The target is SixA from Nitrospirota, a phosphohistidine phosphatase, meaning an enzyme that removes phosphate from histidine side chains.

Target sequence, possibly one domain of the protein: MNLYLMRHADACNDAGNPLSPQGRQDAEKIGLFFASRKIVLDTICHSTKLRAKETAEIIAPHAGCENAVVETEGIGPLDDAVRWAERLQSIERDMMFVSHMPFLPKLFSALVCGYADENSVQFPTAAVVCIRRLSVGVWVLQWMVTPALLGEKGFDP

The binder is a 94-residue minibinder that starts as: MSFYANLSEADFRNLLGDLAEDFNKELEALLKAKGLKKGPSTKKIQKKLFKAFVKRERAKALARIKGLGGKARKRAKKNIKRLFKALKKWFKSQ

The site on the target is built mostly from loops, including His8, Asp10 to Asn13, Asn17, Lys49, Pro77, Leu78, Met101, Pro102, Glu118 and Asn119. A strand contributes Arg7, and a helix contributes Arg51.

All structures and binding outcomes here are computed by a model, not measured. Each trial makes one replacement in the parent, the best design up to that point. The first parent is the starting design, which the model cannot place reliably on the target.

## Trial 1: Serine at position 3

What does Phe3→Ser do in the binder's N-terminal loop? It is predicted to diminish binding. A large aromatic ring gives way to a small hydroxyl group, but neither design has a dependable position on the target, so no particular contact explains the decline. The starting design remains the parent.

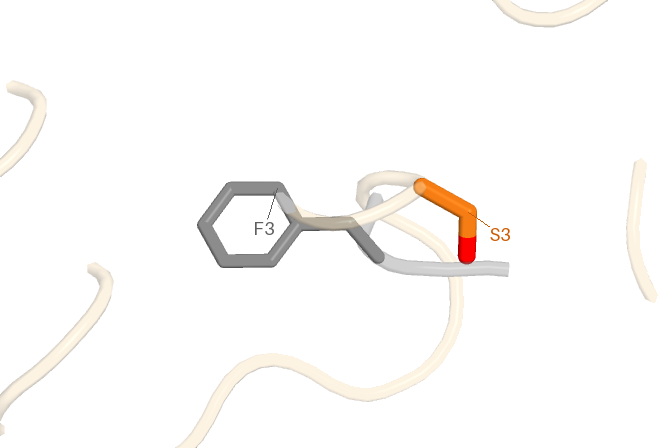
Phe3→Ser with the old binder laid onto the new pose, the old side chain gray and the new one orange; target residues, blue in these close-ups, are too distant to be drawn here. Here and below, any dashes link polar atoms that lie close in one sampled model; the discussion ignores those that don't recur across predictions.

## Trial 2: Glutamine at position 3

How does Phe3→Gln fare at the same spot? This replacement is also predicted to diminish binding, and Phe3 stays. Glutamine is longer than serine but still polar. The binder's placement is uncertain before and after, so the cause cannot be read from contacts.

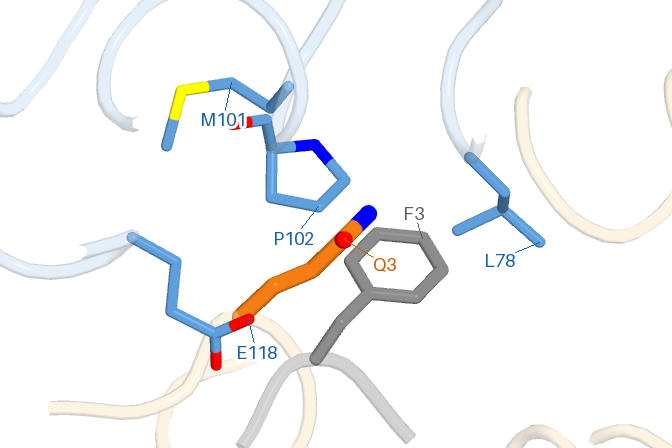
Phe3→Gln, with target residues Leu78, Met101, Pro102 and Glu118.

## Trial 3: Aspartate at position 14

What follows from Asn14→Asp, in the binder's first helix? The model predicts a boost in binding, and this design becomes the parent. The binder now takes up a defined position, with its Asp14 resting against the target's Arg51 and forming a salt bridge with it. Asparagine and aspartate are nearly the same shape, so the added negative charge is the likely reason.

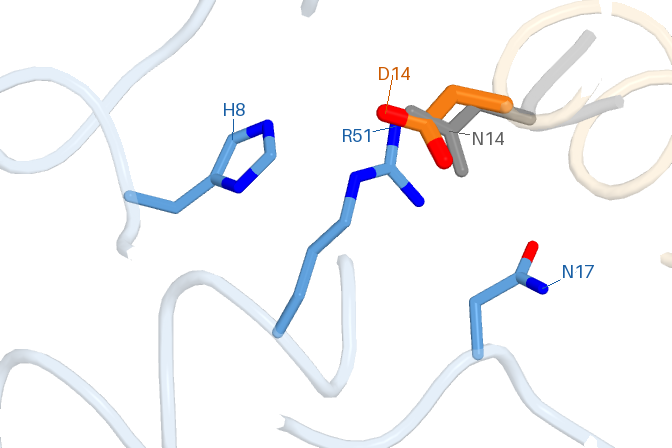
Asn14→Asp, with target residues His8, Asn17 and Arg51.

## Trial 4: Asparagine at position 15

What happens with Leu15→Asn, one residue along the helix? Predicted binding diminishes sharply, so Leu15 is kept. In the parent it lies against the target's Leu78, whereas the variant has no reliable placement. A polar amide is probably a poor substitute in a contact between hydrophobic side chains.

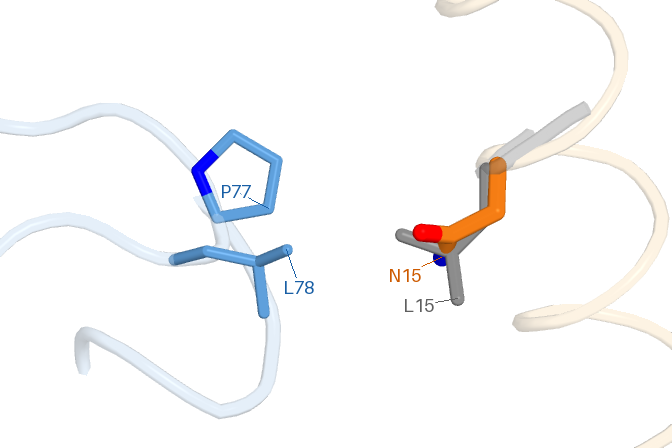
Leu15→Asn, with target residues Pro77 and Leu78.

## Trial 5: Tryptophan at position 11

How does the first helix respond to Asp11→Trp? The replacement is predicted to diminish binding greatly and is dropped. The parent's Asp11 forms a salt bridge with the target's Arg7, and with tryptophan there the model cannot settle on a bound arrangement. Lost charge, added bulk or both could be responsible.

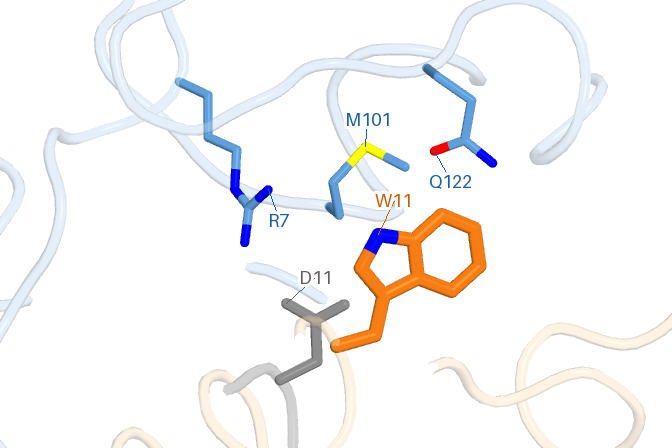
Asp11→Trp, with target residues Arg7, Met101 and Gln122.

## Trial 6: Serine at position 3, with Asp14

What does Phe3→Ser do in a parent that carries Asp14? It is expected to diminish binding by a wide margin, and the parent stands. Here the binder's Phe3 sits against the target's Met101 and Pro102, while its backbone makes a hydrogen bond to the target's Glu118. The serine variant has no dependable position. Serine could offer the same backbone bond, which suggests that the missing ring is what matters.

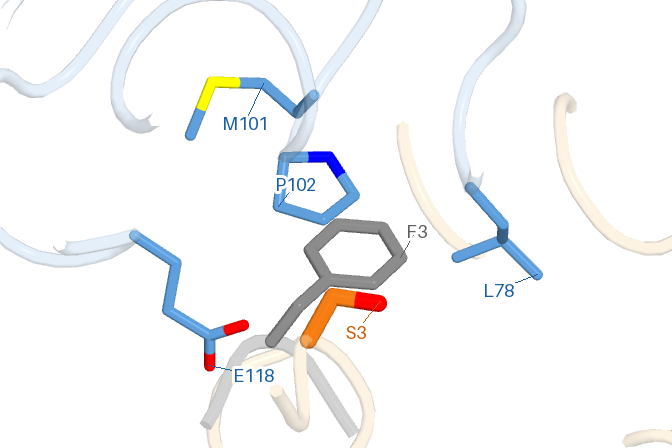
Phe3→Ser, with target residues Leu78, Met101, Pro102 and Glu118.

## Trial 7: Isoleucine at position 3

What about Phe3→Ile, which exchanges one hydrophobic residue for another? Binding is predicted to diminish steeply, so Phe3 remains. The model no longer places the binder with any certainty. Hydrophobicity alone seems insufficient: a broad, flat ring may cover the target's Met101 and Pro102 in a way that a shorter, branched side chain cannot.

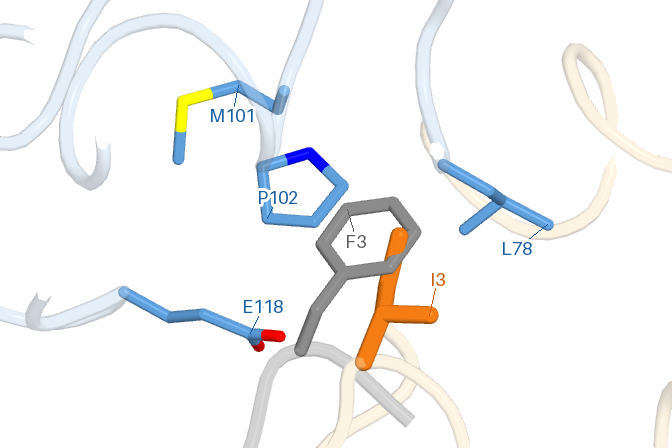
Phe3→Ile, with target residues Leu78, Met101, Pro102 and Glu118.

## Trial 8: Tryptophan at position 18

What is the effect of Asp18→Trp, farther along the first helix? The prediction is for greatly diminished binding, and the replacement is set aside. The parent's Asp18 lies against the target's Lys49 and forms salt bridges with both Lys49 and Arg51. The variant has no trustworthy pose, plausibly because a large neutral ring cannot stand in for a compact carboxylate between these positive groups.

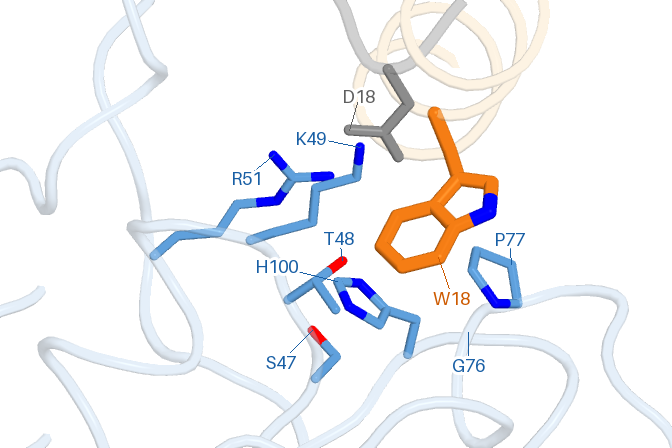
Asp18→Trp, with nearby target residues including Lys49, Arg51, Pro77 and His100.

## Trial 9: Glutamate at position 18

How does Asp18→Glu, with the same charge on a longer side chain, compare? It too is predicted to diminish binding severely, leaving the parent unchanged. The arrangement in which Asp18 pairs with the target's Lys49 and Arg51 gives way to an uncertain one. Glutamate adds just one methylene group, so this position appears to need the right reach as well as the right charge.

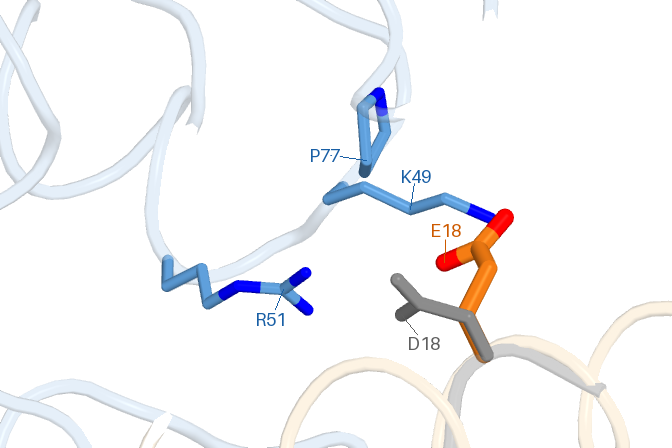
Asp18→Glu, with the variant laid onto the earlier design's pose beside target residues Lys49, Arg51 and Pro77.

## Trial 10: Valine at position 2

What comes of Ser2→Val in the N-terminal loop? Predicted binding is essentially unchanged, and the parent keeps Ser2. Serine makes a hydrogen bond to the target's Glu118. Valine bonds to that residue through its backbone and also rests against it. The position may be tolerant because the link to Glu118 can be made without a polar side chain.

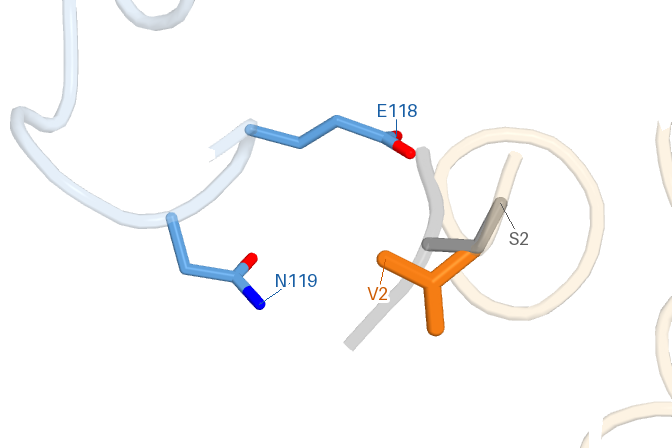
Ser2→Val, with target residues Glu118 and Asn119.

## Trial 11: Isoleucine at position 14

Where does Asp14→Ile lead? It is predicted to diminish binding, so Asp14 is retained. Isoleucine cannot form aspartate's salt bridge with the target's Arg51, and the binder's placement becomes doubtful. Both neutral residues tried here, asparagine and isoleucine, fare worse than aspartate, which supports a role for the charge.

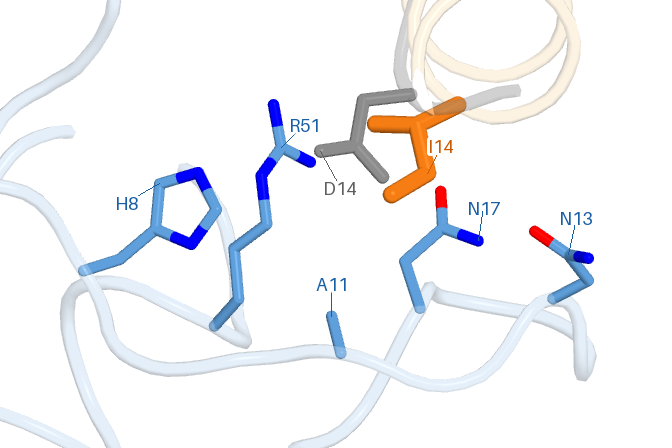
Asp14→Ile, with target residues His8, Ala11, Asn13, Asn17 and Arg51.

## Trial 12: Isoleucine at position 13

What does Arg13→Ile change in the first helix? The model expects it to diminish binding, and it is not carried forward. The binder's Arg13 lies against the target's Asn13 and donates a hydrogen bond to the backbone of the target's Ala11. Isoleucine keeps the contact with Asn13 but has no side-chain donor, so the lost hydrogen bond is a likely cause.

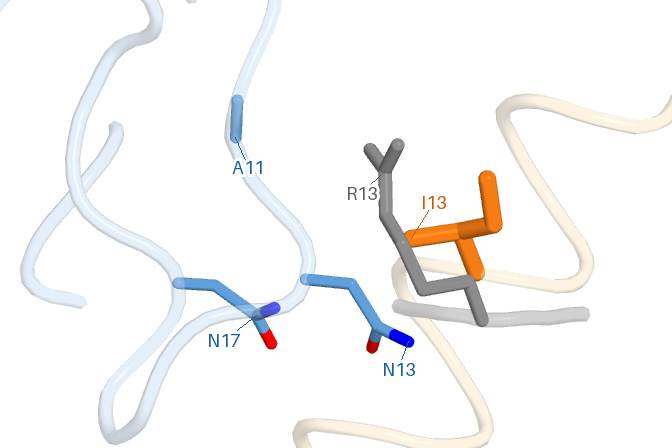
Arg13→Ile, with target residues Ala11, Asn13 and Asn17.

## Trial 13: Lysine at position 13

And what of Arg13→Lys? This replacement is predicted to boost binding and gives a new parent. Lysine gives up arginine's packing against the target's Asn13, but keeps the hydrogen bond to the target's Ala11 backbone and adds a salt bridge with the target's Asp10. Both residues are positive, so the advantage may lie in how lysine's smaller tip fits this loop.

Other contacts appear too. The binder's Asp14 gains a salt bridge with the target's Arg7 and a hydrogen bond to its His8, and the binder's Gly17 makes a backbone hydrogen bond to the target's Asn17. The whole helix may be better seated.

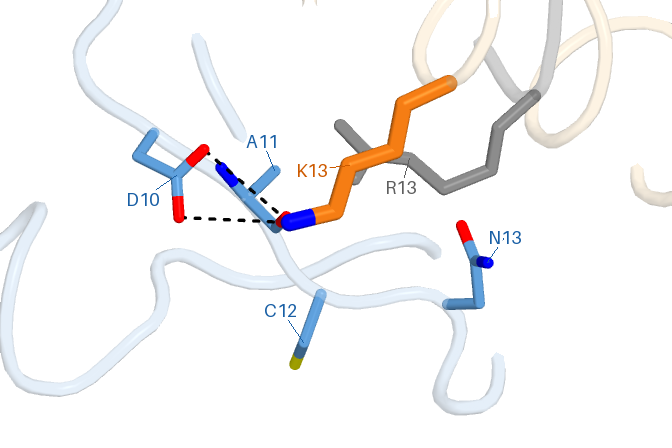
Arg13→Lys, with target residues Asp10, Ala11, Cys12 and Asn13.

## Trial 14: Threonine at position 13

How does the new parent respond to Lys13→Thr? Predicted binding diminishes markedly, and Lys13 stays. Threonine only grazes the target's Asn13, and the bonds to the target's Asp10 and Ala11 are gone. The binder's Gly17 also loses its hydrogen bond to the target's Asn17. As with isoleucine, a short, uncharged side chain seems unable to engage this loop as lysine and arginine do.

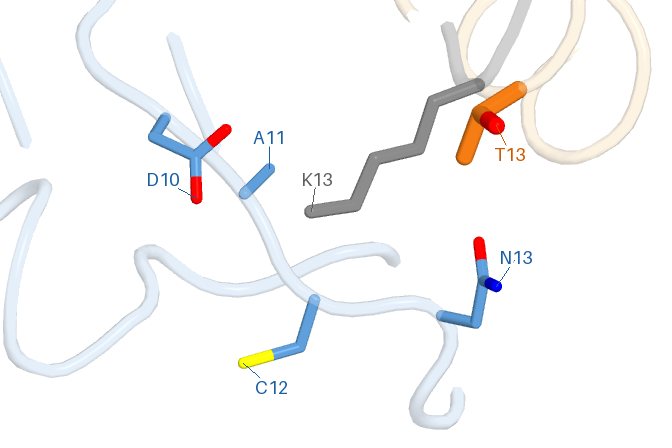
Lys13→Thr, with target residues Asp10, Ala11, Cys12 and Asn13.

## Trial 15: Alanine at position 3

What is the result of Phe3→Ala, now that Lys13 is present? A large drop in binding is predicted, and the parent is kept. Phe3 still covers the target's Met101 and Pro102 and bonds through its backbone to the target's Glu118, while the alanine variant cannot be placed reliably. Along with serine, glutamine and isoleucine, this points to the aromatic ring as an anchor.

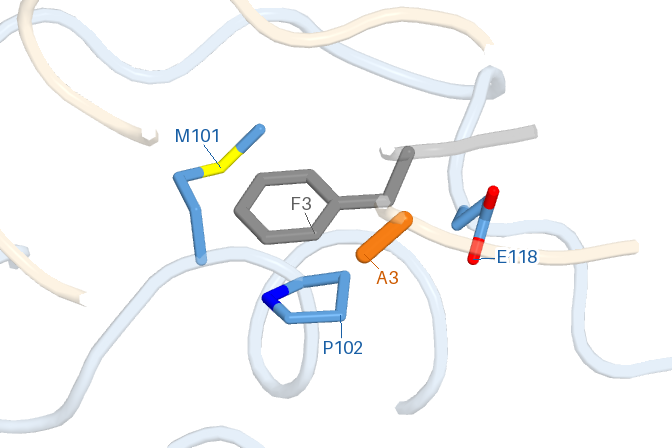
Phe3→Ala, with target residues Met101, Pro102 and Glu118.

## Trial 16: Glutamate at position 18, with Lys13

How does Asp18→Glu behave in this parent? Once more it is predicted to diminish binding heavily, and it is discarded. Asp18 bridges to the target's Lys49 and Arg51, but glutamate leaves the pose unresolved. The contacts gained with Lys13 apparently do not make up for a longer acid here.

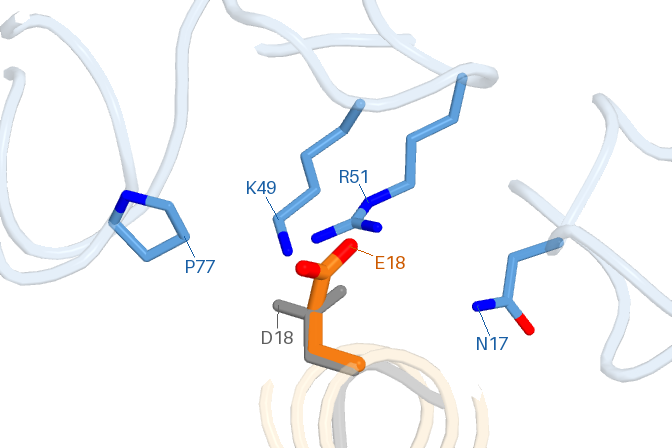
Asp18→Glu, with the variant laid onto the earlier design's pose beside target residues Asn17, Lys49, Arg51 and Pro77.

## Trial 17: Arginine at position 18

What does the charge reversal Asp18→Arg bring? Computed binding is greatly diminished, so Asp18 remains. In place of salt bridges to the target's Lys49 and Arg51, arginine would present a like charge, and the model finds no convincing placement. Repulsion probably contributes, though size may as well, since every larger residue tried here fares poorly.

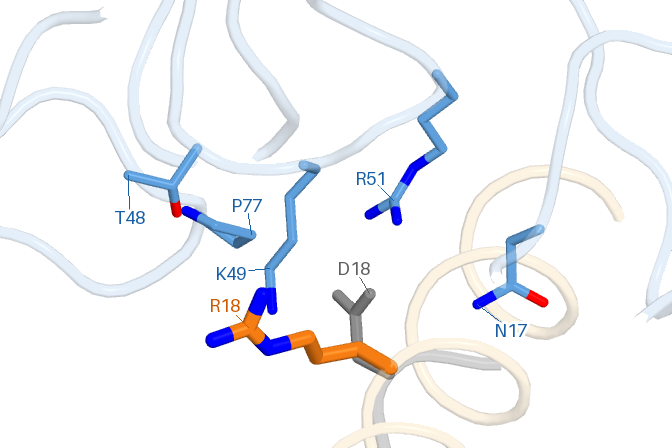
Asp18→Arg, with the variant laid onto the earlier design's pose beside target residues including Lys49, Arg51 and Pro77.

## Trial 18: Methionine at position 20

What does Ala20→Met do in the first helix? It is predicted to boost binding substantially, and the variant becomes the parent. Alanine has no consistent contact with the target, and the longer methionine only brushes the target's Asn13. So light a contact does not explain a gain of this size.

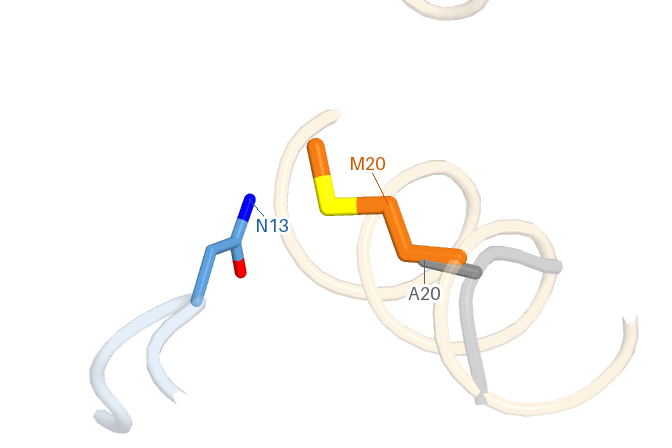
Ala20→Met, with target residue Asn13.

## What this target wants from a binder

The best design carries Asn14→Asp, Arg13→Lys and Ala20→Met. It is predicted to bind far better than the starting design, and the model is confident of its interface.

Final sequence: MSFYANLSEADFKDLLGDLMEDFNKELEALLKAKGLKKGPSTKKIQKKLFKAFVKRERAKALARIKGLGGKARKRAKKNIKRLFKALKKWFKSQ

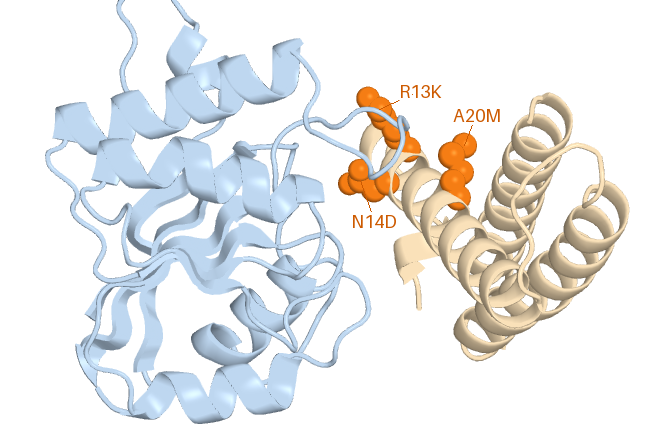
The whole final complex, with the target pale blue, the binder pale orange and the side chains that differ from the start shown as orange spheres.

The predictions favor a helix that lines up acids against the target's positive residues. The binder's Asp11 pairs with the target's Arg7, Asp14 with Arg7 and Arg51 while also bonding to His8, and Asp18 with Lys49 and Arg51. At binder position 13 they favor a long, positive side chain, with lysine ahead of arginine, to meet the target's Asp10 and Ala11 backbone.

They also favor hydrophobic anchors: the binder's Phe3 on the target's Met101 and Pro102, and its Leu15, which meets the target's Leu78 in an earlier parent. Methionine is preferred to alanine at binder position 20 for unclear reasons, and position 2, beside the target's Glu118, accepts serine or valine. The binder's Met1 lies against the target's Leu78, Pro102 and Glu118, and its Gly17 and Glu21 bond to the target's Asn17, but none of these binder positions is tested.

The predictions argue against neutral replacements for the binder's aspartates, short uncharged residues at position 13, a polar residue at position 15 and removing the ring at position 3. Even similar chemistry can fall short, as glutamate at position 18 and isoleucine at position 3 suggest, so the favored side chains match the target in length and shape as well as in charge or hydrophobicity.